Mutating an antibody against a Methanomicrobia nucleotidyltransferase domain protein

The surface covered by this antibody Fv is a long helical stretch in which exposed aromatic side chains lie among many acidic ones, bordered by strands and part of another helix. It belongs to a nucleotidyltransferase domain-containing protein from Methanomicrobia, and the sequence shown may be one domain of that protein. All structures and binding effects described here are predicted by computation, and none has been measured in a laboratory.

Target sequence: MNRKQIAKEFANEVTRMFGNEIENITLFGSVARGEDDTESDIDVLIIWKGDKVEGWDRLEEMAFDIFIRYNALISIKLISPAEYKNMKDFLFMKDVRKEGVVIG

Starting antibody: VH: QVQLVQSGAEVKKPGASVKVSCKASGYTFTDYNLNWVRQAPGQGLEWIGVINPKYGGAWLDQKFKDRVTITVDKSTSTAYMELSSLRSEDTAVYYCARNGGYRRSRSYWGQGTLVTVSS VL: EIVLTQSPATLSLSPGERATLSCRASESVEEFEFYQLNWFQQKPGQPPKLLIHATDRLQSGVPSRFSGSGSGTDFTLTISSLEPEDFAVYFCQQKKLFLRTFGGGTKVEIK

The two are predicted to dock like this:
């Protein structure tokens, strides 16, 4: 299973568990560019409408489950809709805007 | 109500194996990872490992990698931890625990299973 | 592996006093902008009880006299005014990536 497919499986599970808390899930970085290898992280932005601290705990457990199954690390960036709208200057946002692929 | 009910106390000789069960109820068993933790008498807590009940994948602390097997039976909502090649220093209370859900979900622990290893 | 060092090992205090418990990690427990550092209380013959998760988030039913703080490698549990039921052992726990470890514990005992 390639890393894009793994990312989509992760996004589907997150949506199943927390659909009402998710605005979108966006794949970015080397996997989104098709430049990944077997050691590449899977970079995922999640726009989370709820409490980020509580959401982080559950999302990390789900990423850990992916790691156990596929030996692939989901690197989660978790931000609120307000942070996204206000153009908060996270370094990764340039990559998201340039190459991001919505996957959930 | 979420419950984790563990098997009863065990007395074992060095070199034997022990298998502790943890039956879960009151929630969807496959939605939460289960952890195993032990505590030797008068000592602190020691994390053993975790299992994802949906897929059966387990991750163990390096200290236990060669001697512990963690499994689940989804049909009975039961997790198992087996520790082999027992030594006297394995004498401890063994706990299963389910940690957090979203929105400050409580931590849930089994009642503990005393395993005594004596010659 | 991240090692958690708790200090002091024993804290002898009277009811009504403030307790300050320290947990120091051998390396940062930060992931993205989050610190998964938890605090547990344990009384004799009982399993541990989660008090605080994610550094400073009180669990439901935990009295407000308990508070947590910290970042990076240094974390603190504070009990603002000790009650008789607070004399127990307290453990910190970290979760980072694939490792979960506990500190050695701090026993809070009556002076």
């Amino acid at each position: 299973m390639n890393r894009k497919q793994i990312a989509k499986e992760f996004a589907n599970e997150v949506t199943r568990m927390f659909g009402n808390e998710i605005e979108n899930i966006t794949l970015f970085g080397s996997v989104a560019r098709g430049e990944d290898d077997t050691e590449s992280d899977i970079d995922v932005l999640i726009i989370w409408k709820g409490d980020k601290v509580e959401g982080w705990d559950r999302l990390e457990e789900m990423a850990f489950d992916i790691f156990i199954r596929y030996n692939a690390l989901i690197s989660i960036k978790l931000i609120s809709p307000a942070e996204y709208k206000n153009m908060k200057d996270f370094l990764f946002m340039k990559d998201v805007r340039k190459e991001g692929v919505v996957i959930g | 109500q979420v419950q984790l009910v563990q098997s009863g106390a065990e007395v074992k000789k060095p070199g034997a194996s022990v298998k502790v069960s943890c039956k879960a109820s009151g929630y969807t068993f496959t939605d939460y990872n289960l952890n195993w933790v032990r505590q030797a008498p008068g000592q602190g807590l020691e994390w053993i490992g975790v299992i994802n009940p949906k897929y059966g994948g387990a991750w163990l602390d390096q200290k236990f990698k060669d001697r512990v097997t963690i499994t689940v039976d989804k049909s009975t909502s039961t997790a198992y931890m087996e520790l082999s090649s027992l030594r006297s220093e394995d004498t401890a209370v063994y706990y299963c625990a389910r940690n957090g859900g979203y929105r400050r979900s409580r931590s849930y622990w089994g009642q503990g299973t005393l395993v005594t290893v004596s010659s | 592996e991240i090692v958690l060092t708790q200090s002091p090992a024993t804290l002898s205090l009277s009811p009504g006093e403030r307790a300050t418990l320290s947990c120091r990690a051998s390396e940062s427990v930060e992931e993205f902008e989050f610190y998964q550092l938890n605090w547990f209380q344990q009384k004799p013959g009982q399993p541990p009880k989660l008090l605080i998760h994610a550094t400073d988030r009180l669990q439901s039913g935990v009295p407000s006299r308990f508070s947590g703080s910290g970042s990076g490698t240094d974390f603190t549990l504070t009990i603002s005014s000790l009650e008789p039921e607070d004399f127990a052992v307290y453990f910190c726990q970290q979760k980072k990536l694939f490792l979960r470890t506990f500190g050695g514990g701090t026993k809070v005992e009556i002076k």

Residues are numbered sequentially along each chain, without a standard antibody scheme, and antibody residues are labelled heavy or light. In the starting model, light CDR-L1 gathers around target Trp56, while heavy CDR-H2 and light CDR-L3 meet target Phe64 and Phe67. Heavy CDR-H3 reaches across to target Phe18, Glu21 and Trp48. Each mutant is made from the running best, initially the starting antibody, and compared with it.

The mutation heavy V50H, in CDR-H2, is predicted to be tolerated, with essentially no change. Valine rests against target Phe64, and histidine does the same. The site apparently has room for a larger, more polar side chain, but the ring finds no additional partner. Valine stays.

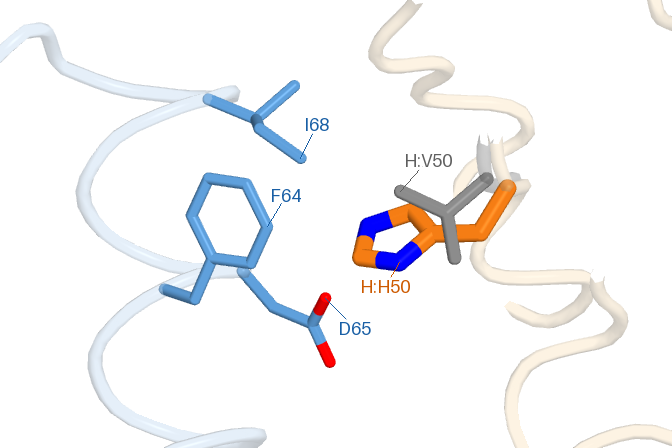
Heavy V50H is shown with target Phe64, Asp65 and Ile68, with the old side chain gray, the new one orange and target residues blue, as in all the close-ups. Throughout, dashed lines are the polar contacts of just the one model drawn; only those that persist from model to model count as bonds in the text.

Light F32R, in CDR-L1, is disfavored by the calculation. The phenylalanine lies against target Trp56, Lys77, Leu78 and Phe92. Arginine retains only Trp56 from this group and forms a salt bridge with target Glu60. Nearby, light Phe34 loses target Leu78 and light Gln36 loses target Trp56. The ion pair seems a poor exchange for this much packing.

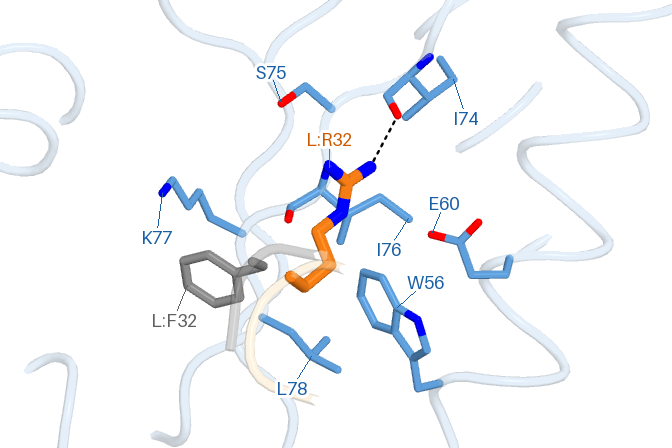
Light F32R is shown with target Trp56, Glu60 and the segment from Ile74 to Leu78.

With light F32I, predicted affinity decreases. Isoleucine preserves the hydrophobic character of the position, yet it touches only target Trp56, and light Glu31 loses its own contact with that residue. A new backbone hydrogen bond between light Leu97 and target Glu60 does not make up the difference. Hydrophobicity alone appears insufficient here.

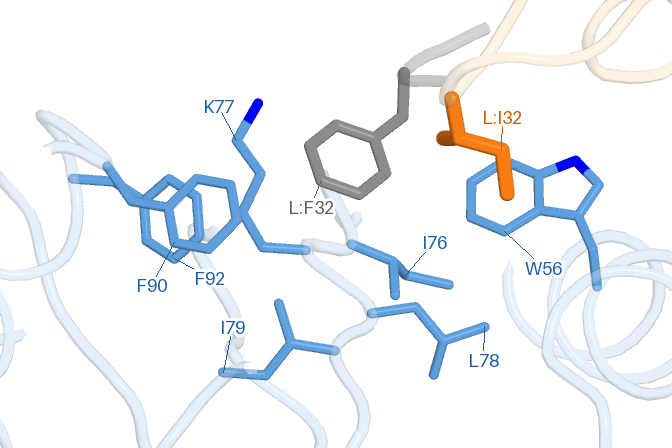
Light F32I is shown with target Trp56, Lys77, Leu78, Phe92 and their neighbors.

Light F32T is predicted to be severely damaging. Threonine likewise keeps only target Trp56. In addition, light Glu31 no longer packs against that tryptophan, heavy Trp59 parts from target Phe67, and heavy Asp31 comes close to the like charge of target Glu13. A small, polar side chain may unsettle the fit well beyond its own loop.

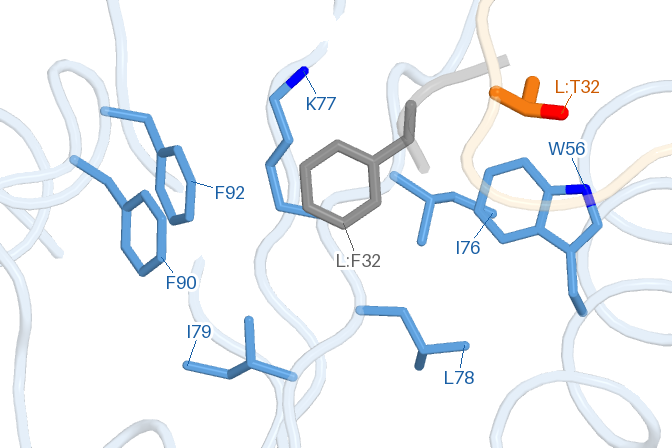
Light F32T is shown with target Trp56, Phe90, Phe92 and the segment from Ile76 to Ile79.

The calculation disfavors light F32V. Valine again contacts only target Trp56, this time with no changes elsewhere. It resembles threonine in shape but lacks the hydroxyl, which may explain its smaller penalty. Together, the four replacements suggest that the breadth of an aromatic ring matters at this position, and light Phe32 is retained.

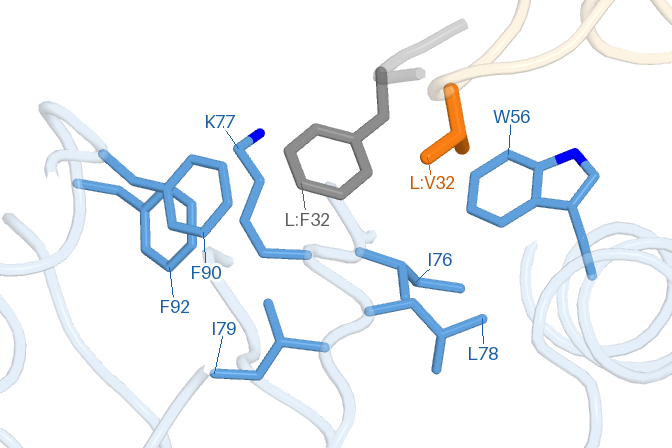
Light F32V is shown among target residues including Trp56, Lys77, Leu78 and Phe92.

Light L97A, in CDR-L3, leaves predicted affinity about the same. Neither leucine nor alanine makes a persistent contact with the target, so shortening the side chain probably removes little from the interface. The running best is unchanged.

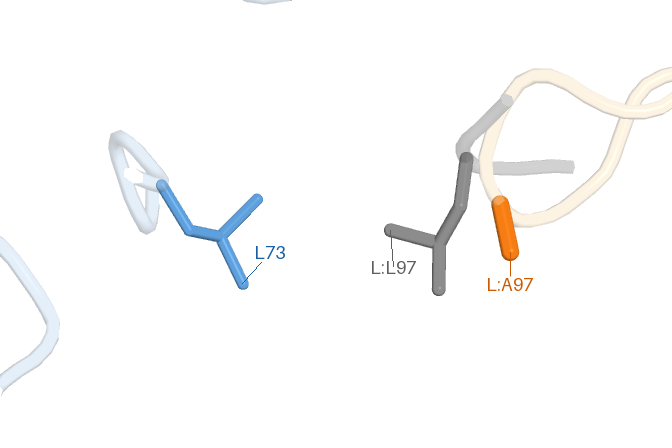
Light L97A is shown with target Leu73.

Heavy R104P, in CDR-H3, is predicted to stabilize the complex. The arginine has no lasting target contact, and proline only grazes target Glu54. Its neighbor, heavy Ser105, gains a backbone hydrogen bond to Glu54. Because proline restricts backbone rotation, it may hold the loop in a shape suited to that bond. This mutant becomes the running best.

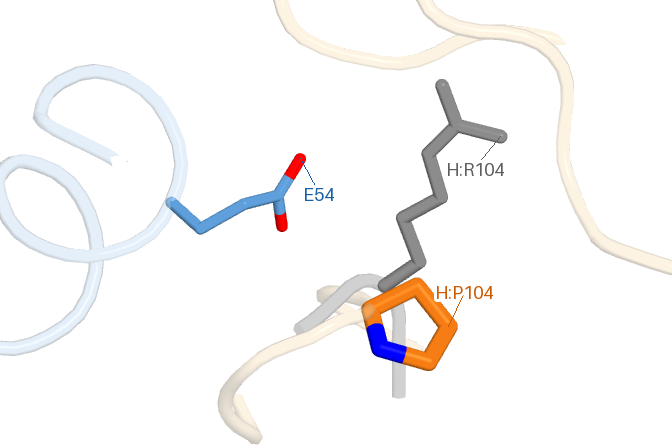
Heavy R104P is shown with target Glu54.

Light E31R, in CDR-L1, is predicted to destabilize the complex. Glutamate packs against target Trp56 but sits near the like charge of target Glu60. Arginine keeps the packing and turns the apparent repulsion into a salt bridge. However, light Phe32 loses target Ile79 and Phe92, and heavy Tyr55 loses its hydrogen bond to target Arg69. The local gain may come at the cost of the wider fit, and glutamate remains.

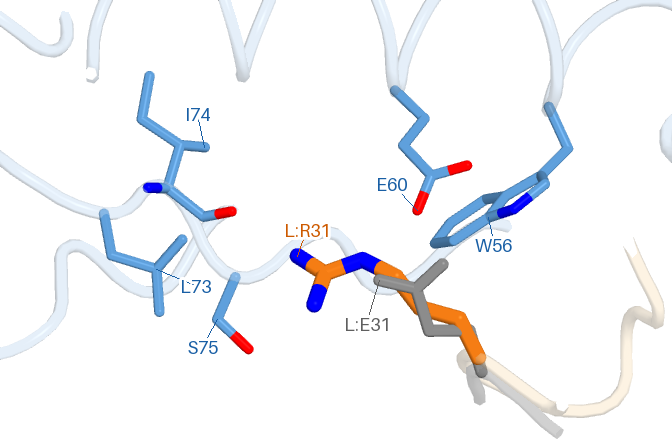
Light E31R is shown with target Trp56, Glu60, Leu73, Ile74 and Ser75.

Predicted affinity decreases with heavy S105E, in CDR-H3. Serine hydrogen-bonds to target Asp57 and, through a backbone bond, to target Glu54. Glutamate holds neither contact, plausibly because the two acidic residues repel it. Heavy Tyr102 also loses its hydrogen bond to target Glu21, while heavy Tyr32 and heavy Trp59 lose packing against target Arg58 and Ile68, respectively.

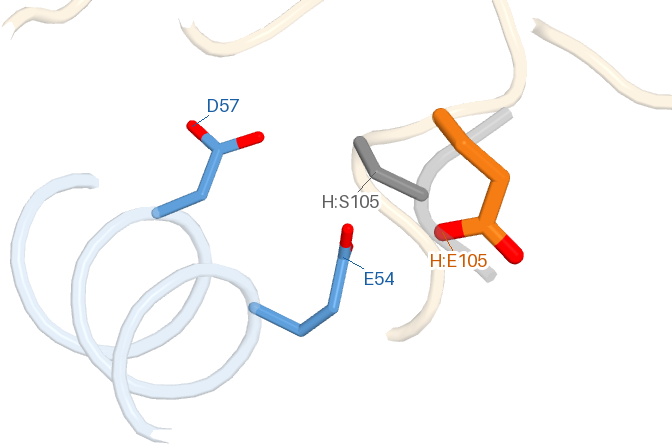
Heavy S105E is shown with target Glu54 and Asp57.

Heavy S105K is predicted to be tolerated, with no clear gain or loss. Lysine gives up the hydrogen bonds of serine but lies against target Asp57 and forms a salt bridge with it. The contrast with glutamate suggests that charge, more than length, limits what fits here. Serine stays in the running best.

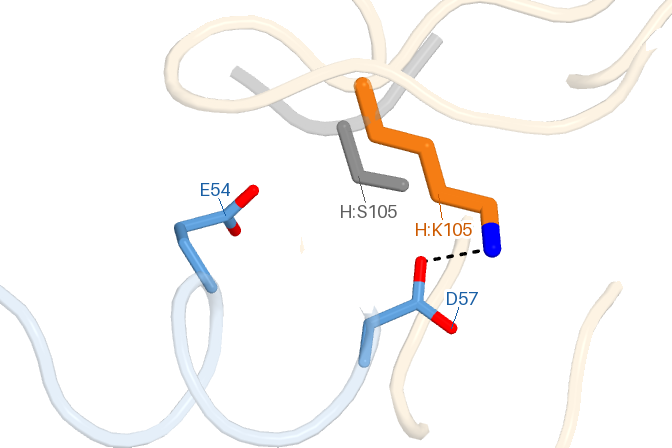
Heavy S105K is shown beside target Glu54 and Asp57.

Light F98Y, in CDR-L3, is neutral in the calculation. Phenylalanine sits in a hydrophobic patch formed by target Ala63, Phe64, Phe67 and Leu73, and tyrosine keeps all but Ala63. Elsewhere, target Glu61 gains a contact with heavy Asn33 and loses its salt bridge with light Lys95. The ring appears to do much the same work with or without a hydroxyl, and the mutation is not carried forward.

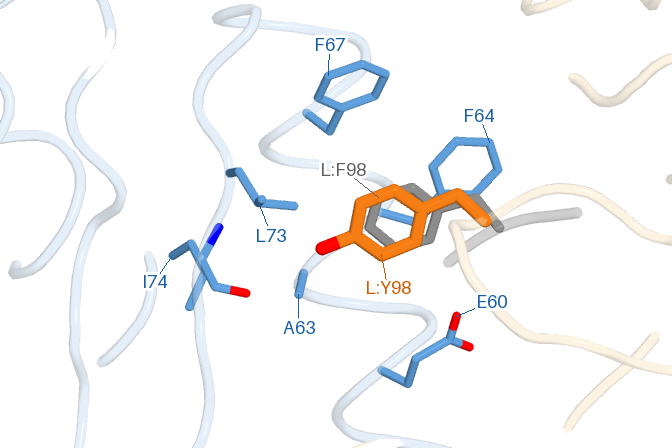
Light F98Y is shown with target Glu60, Ala63, Phe64, Phe67, Leu73 and Ile74.

Heavy N33T, in CDR-H1, is predicted to be damaging. Asparagine hydrogen-bonds to target Asp65, whereas threonine bonds to target Glu61. In CDR-H3, heavy Tyr102 loses hydrogen bonds to target Glu21 and Trp48, and heavy Ser105 loses its backbone bond to target Glu54. The cost may therefore lie in disturbing the adjacent loop, and asparagine is kept.

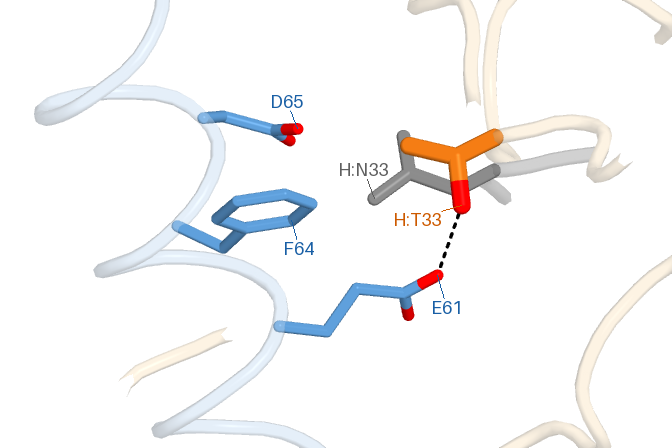
Heavy N33T is shown with target Glu61, Phe64 and Asp65.

Light F34V, in CDR-L1, is favored by the calculation. Phenylalanine contacts target Lys52, Val53, Trp56 and Leu78, while valine keeps just Val53 and Trp56. The heavy chain adjusts as well: heavy Asn33 and Asn52 now pack against target Phe64, and heavy Tyr55 against target Asp65. Against this, heavy Asn33 and Tyr55 lose their hydrogen bonds to target Asp65 and Arg69, and heavy Trp59 loses target Ile68.

The local contacts do not explain the gain, although a smaller side chain might let the whole antibody settle more comfortably. The same substitution is disfavored at light position 32, so two phenylalanines in one loop can have quite different roles. This mutant, which also carries heavy R104P, becomes the running best.

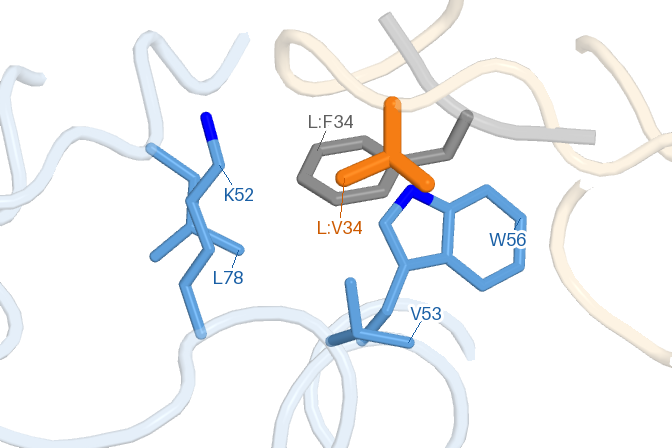
Light F34V is shown with target Lys52, Val53, Trp56 and Leu78.

Heavy N52S, in CDR-H2, is predicted to destabilize the complex. Serine reproduces both the packing against target Phe64 and the hydrogen bond to target Asp65, so its own contacts offer no explanation. Farther away, heavy Asp31 pairs with target Arg16, and heavy Lys54 pairs with target Glu13 while nearing the like charge of Arg16. Light Glu31 and Glu33 lose backbone hydrogen bonds to target Trp56 and Lys52, and light Glu33 no longer packs against target Lys77. The antibody may be tilting away from its CDR-L1 contacts. Asparagine stays.

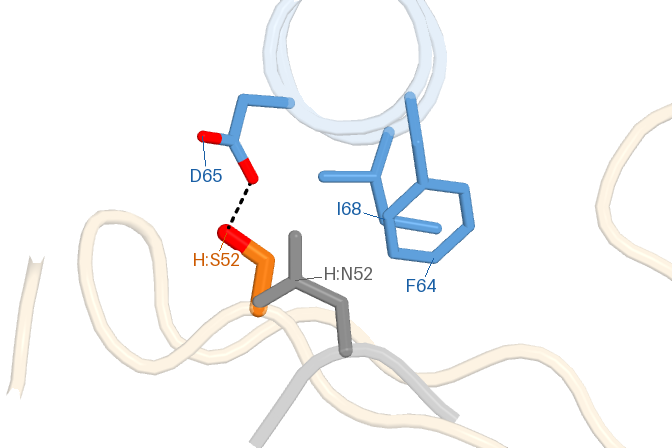
Heavy N52S is shown with target Phe64, Asp65 and Ile68.

Light E31R, now made alongside light Val34, is strongly disfavored by the calculation. Arginine again packs against target Trp56 and pairs with target Glu60, but the backbone hydrogen bond that glutamate makes to Trp56 disappears. Light Phe32 loses target Glu60, heavy Asn52 loses target Phe64, and heavy Tyr55 loses target Asp65. Gains by heavy Tyr102 at target Glu21 and heavy Ser105 at target Glu54 do not compensate. In both backgrounds, the new salt bridge accompanies lost packing by light Phe32, suggesting that the arrangement of the loop outweighs the charge match.

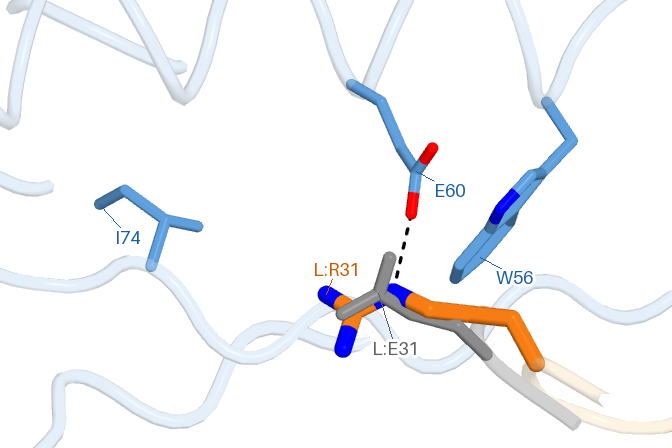
Light E31R is shown with target Trp56, Glu60 and Ile74.

The best design overall carries heavy R104P and light F34V. It is favored over the starting antibody, and its interface is predicted with confidence.

Final antibody: VH: QVQLVQSGAEVKKPGASVKVSCKASGYTFTDYNLNWVRQAPGQGLEWIGVINPKYGGAWLDQKFKDRVTITVDKSTSTAYMELSSLRSEDTAVYYCARNGGYRPSRSYWGQGTLVTVSS VL: EIVLTQSPATLSLSPGERATLSCRASESVEEFEVYQLNWFQQKPGQPPKLLIHATDRLQSGVPSRFSGSGSGTDFTLTISSLEPEDFAVYFCQQKKLFLRTFGGGTKVEIK

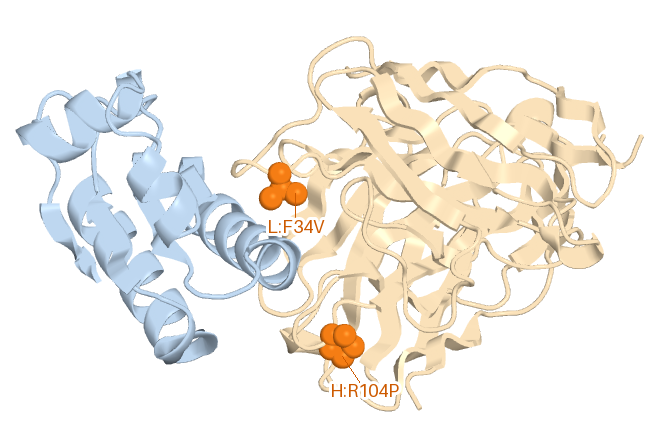
The whole final complex is shown with the target pale blue, the antibody pale orange and the side chains that differ from the start as orange spheres.

The predictions favor a binder that covers both aromatic regions of the target's helical stretch. Around target Trp56, they favor phenylalanine at light 32, which in the final model also touches target Glu60 and Ile76, together with a compact valine at light 34 and glutamate at light 31. Around target Phe64 and Phe67, light 98 can be phenylalanine or tyrosine and heavy 50 valine or histidine, while asparagine is preferred at heavy 33 and 52.

In CDR-H3, the calculation favors proline at heavy 104 and serine or lysine at heavy 105, facing target Asp57. Other modelled contacts, not probed by mutation, include heavy Trp59 on target Phe64 and Phe67, and heavy Tyr102 on target Phe18, Trp48 and Arg58. Salt bridges join heavy Arg103 and light Arg57, Lys95 and Arg100 to target Glu21, Asp51, Asp57 and Glu60, respectively.

The predictions argue against a small or polar side chain at light 32, an acid at heavy 105, and arginine at light 31 or 32. Acidic as this surface is, an added salt bridge is not expected to help when it disturbs the packing around it.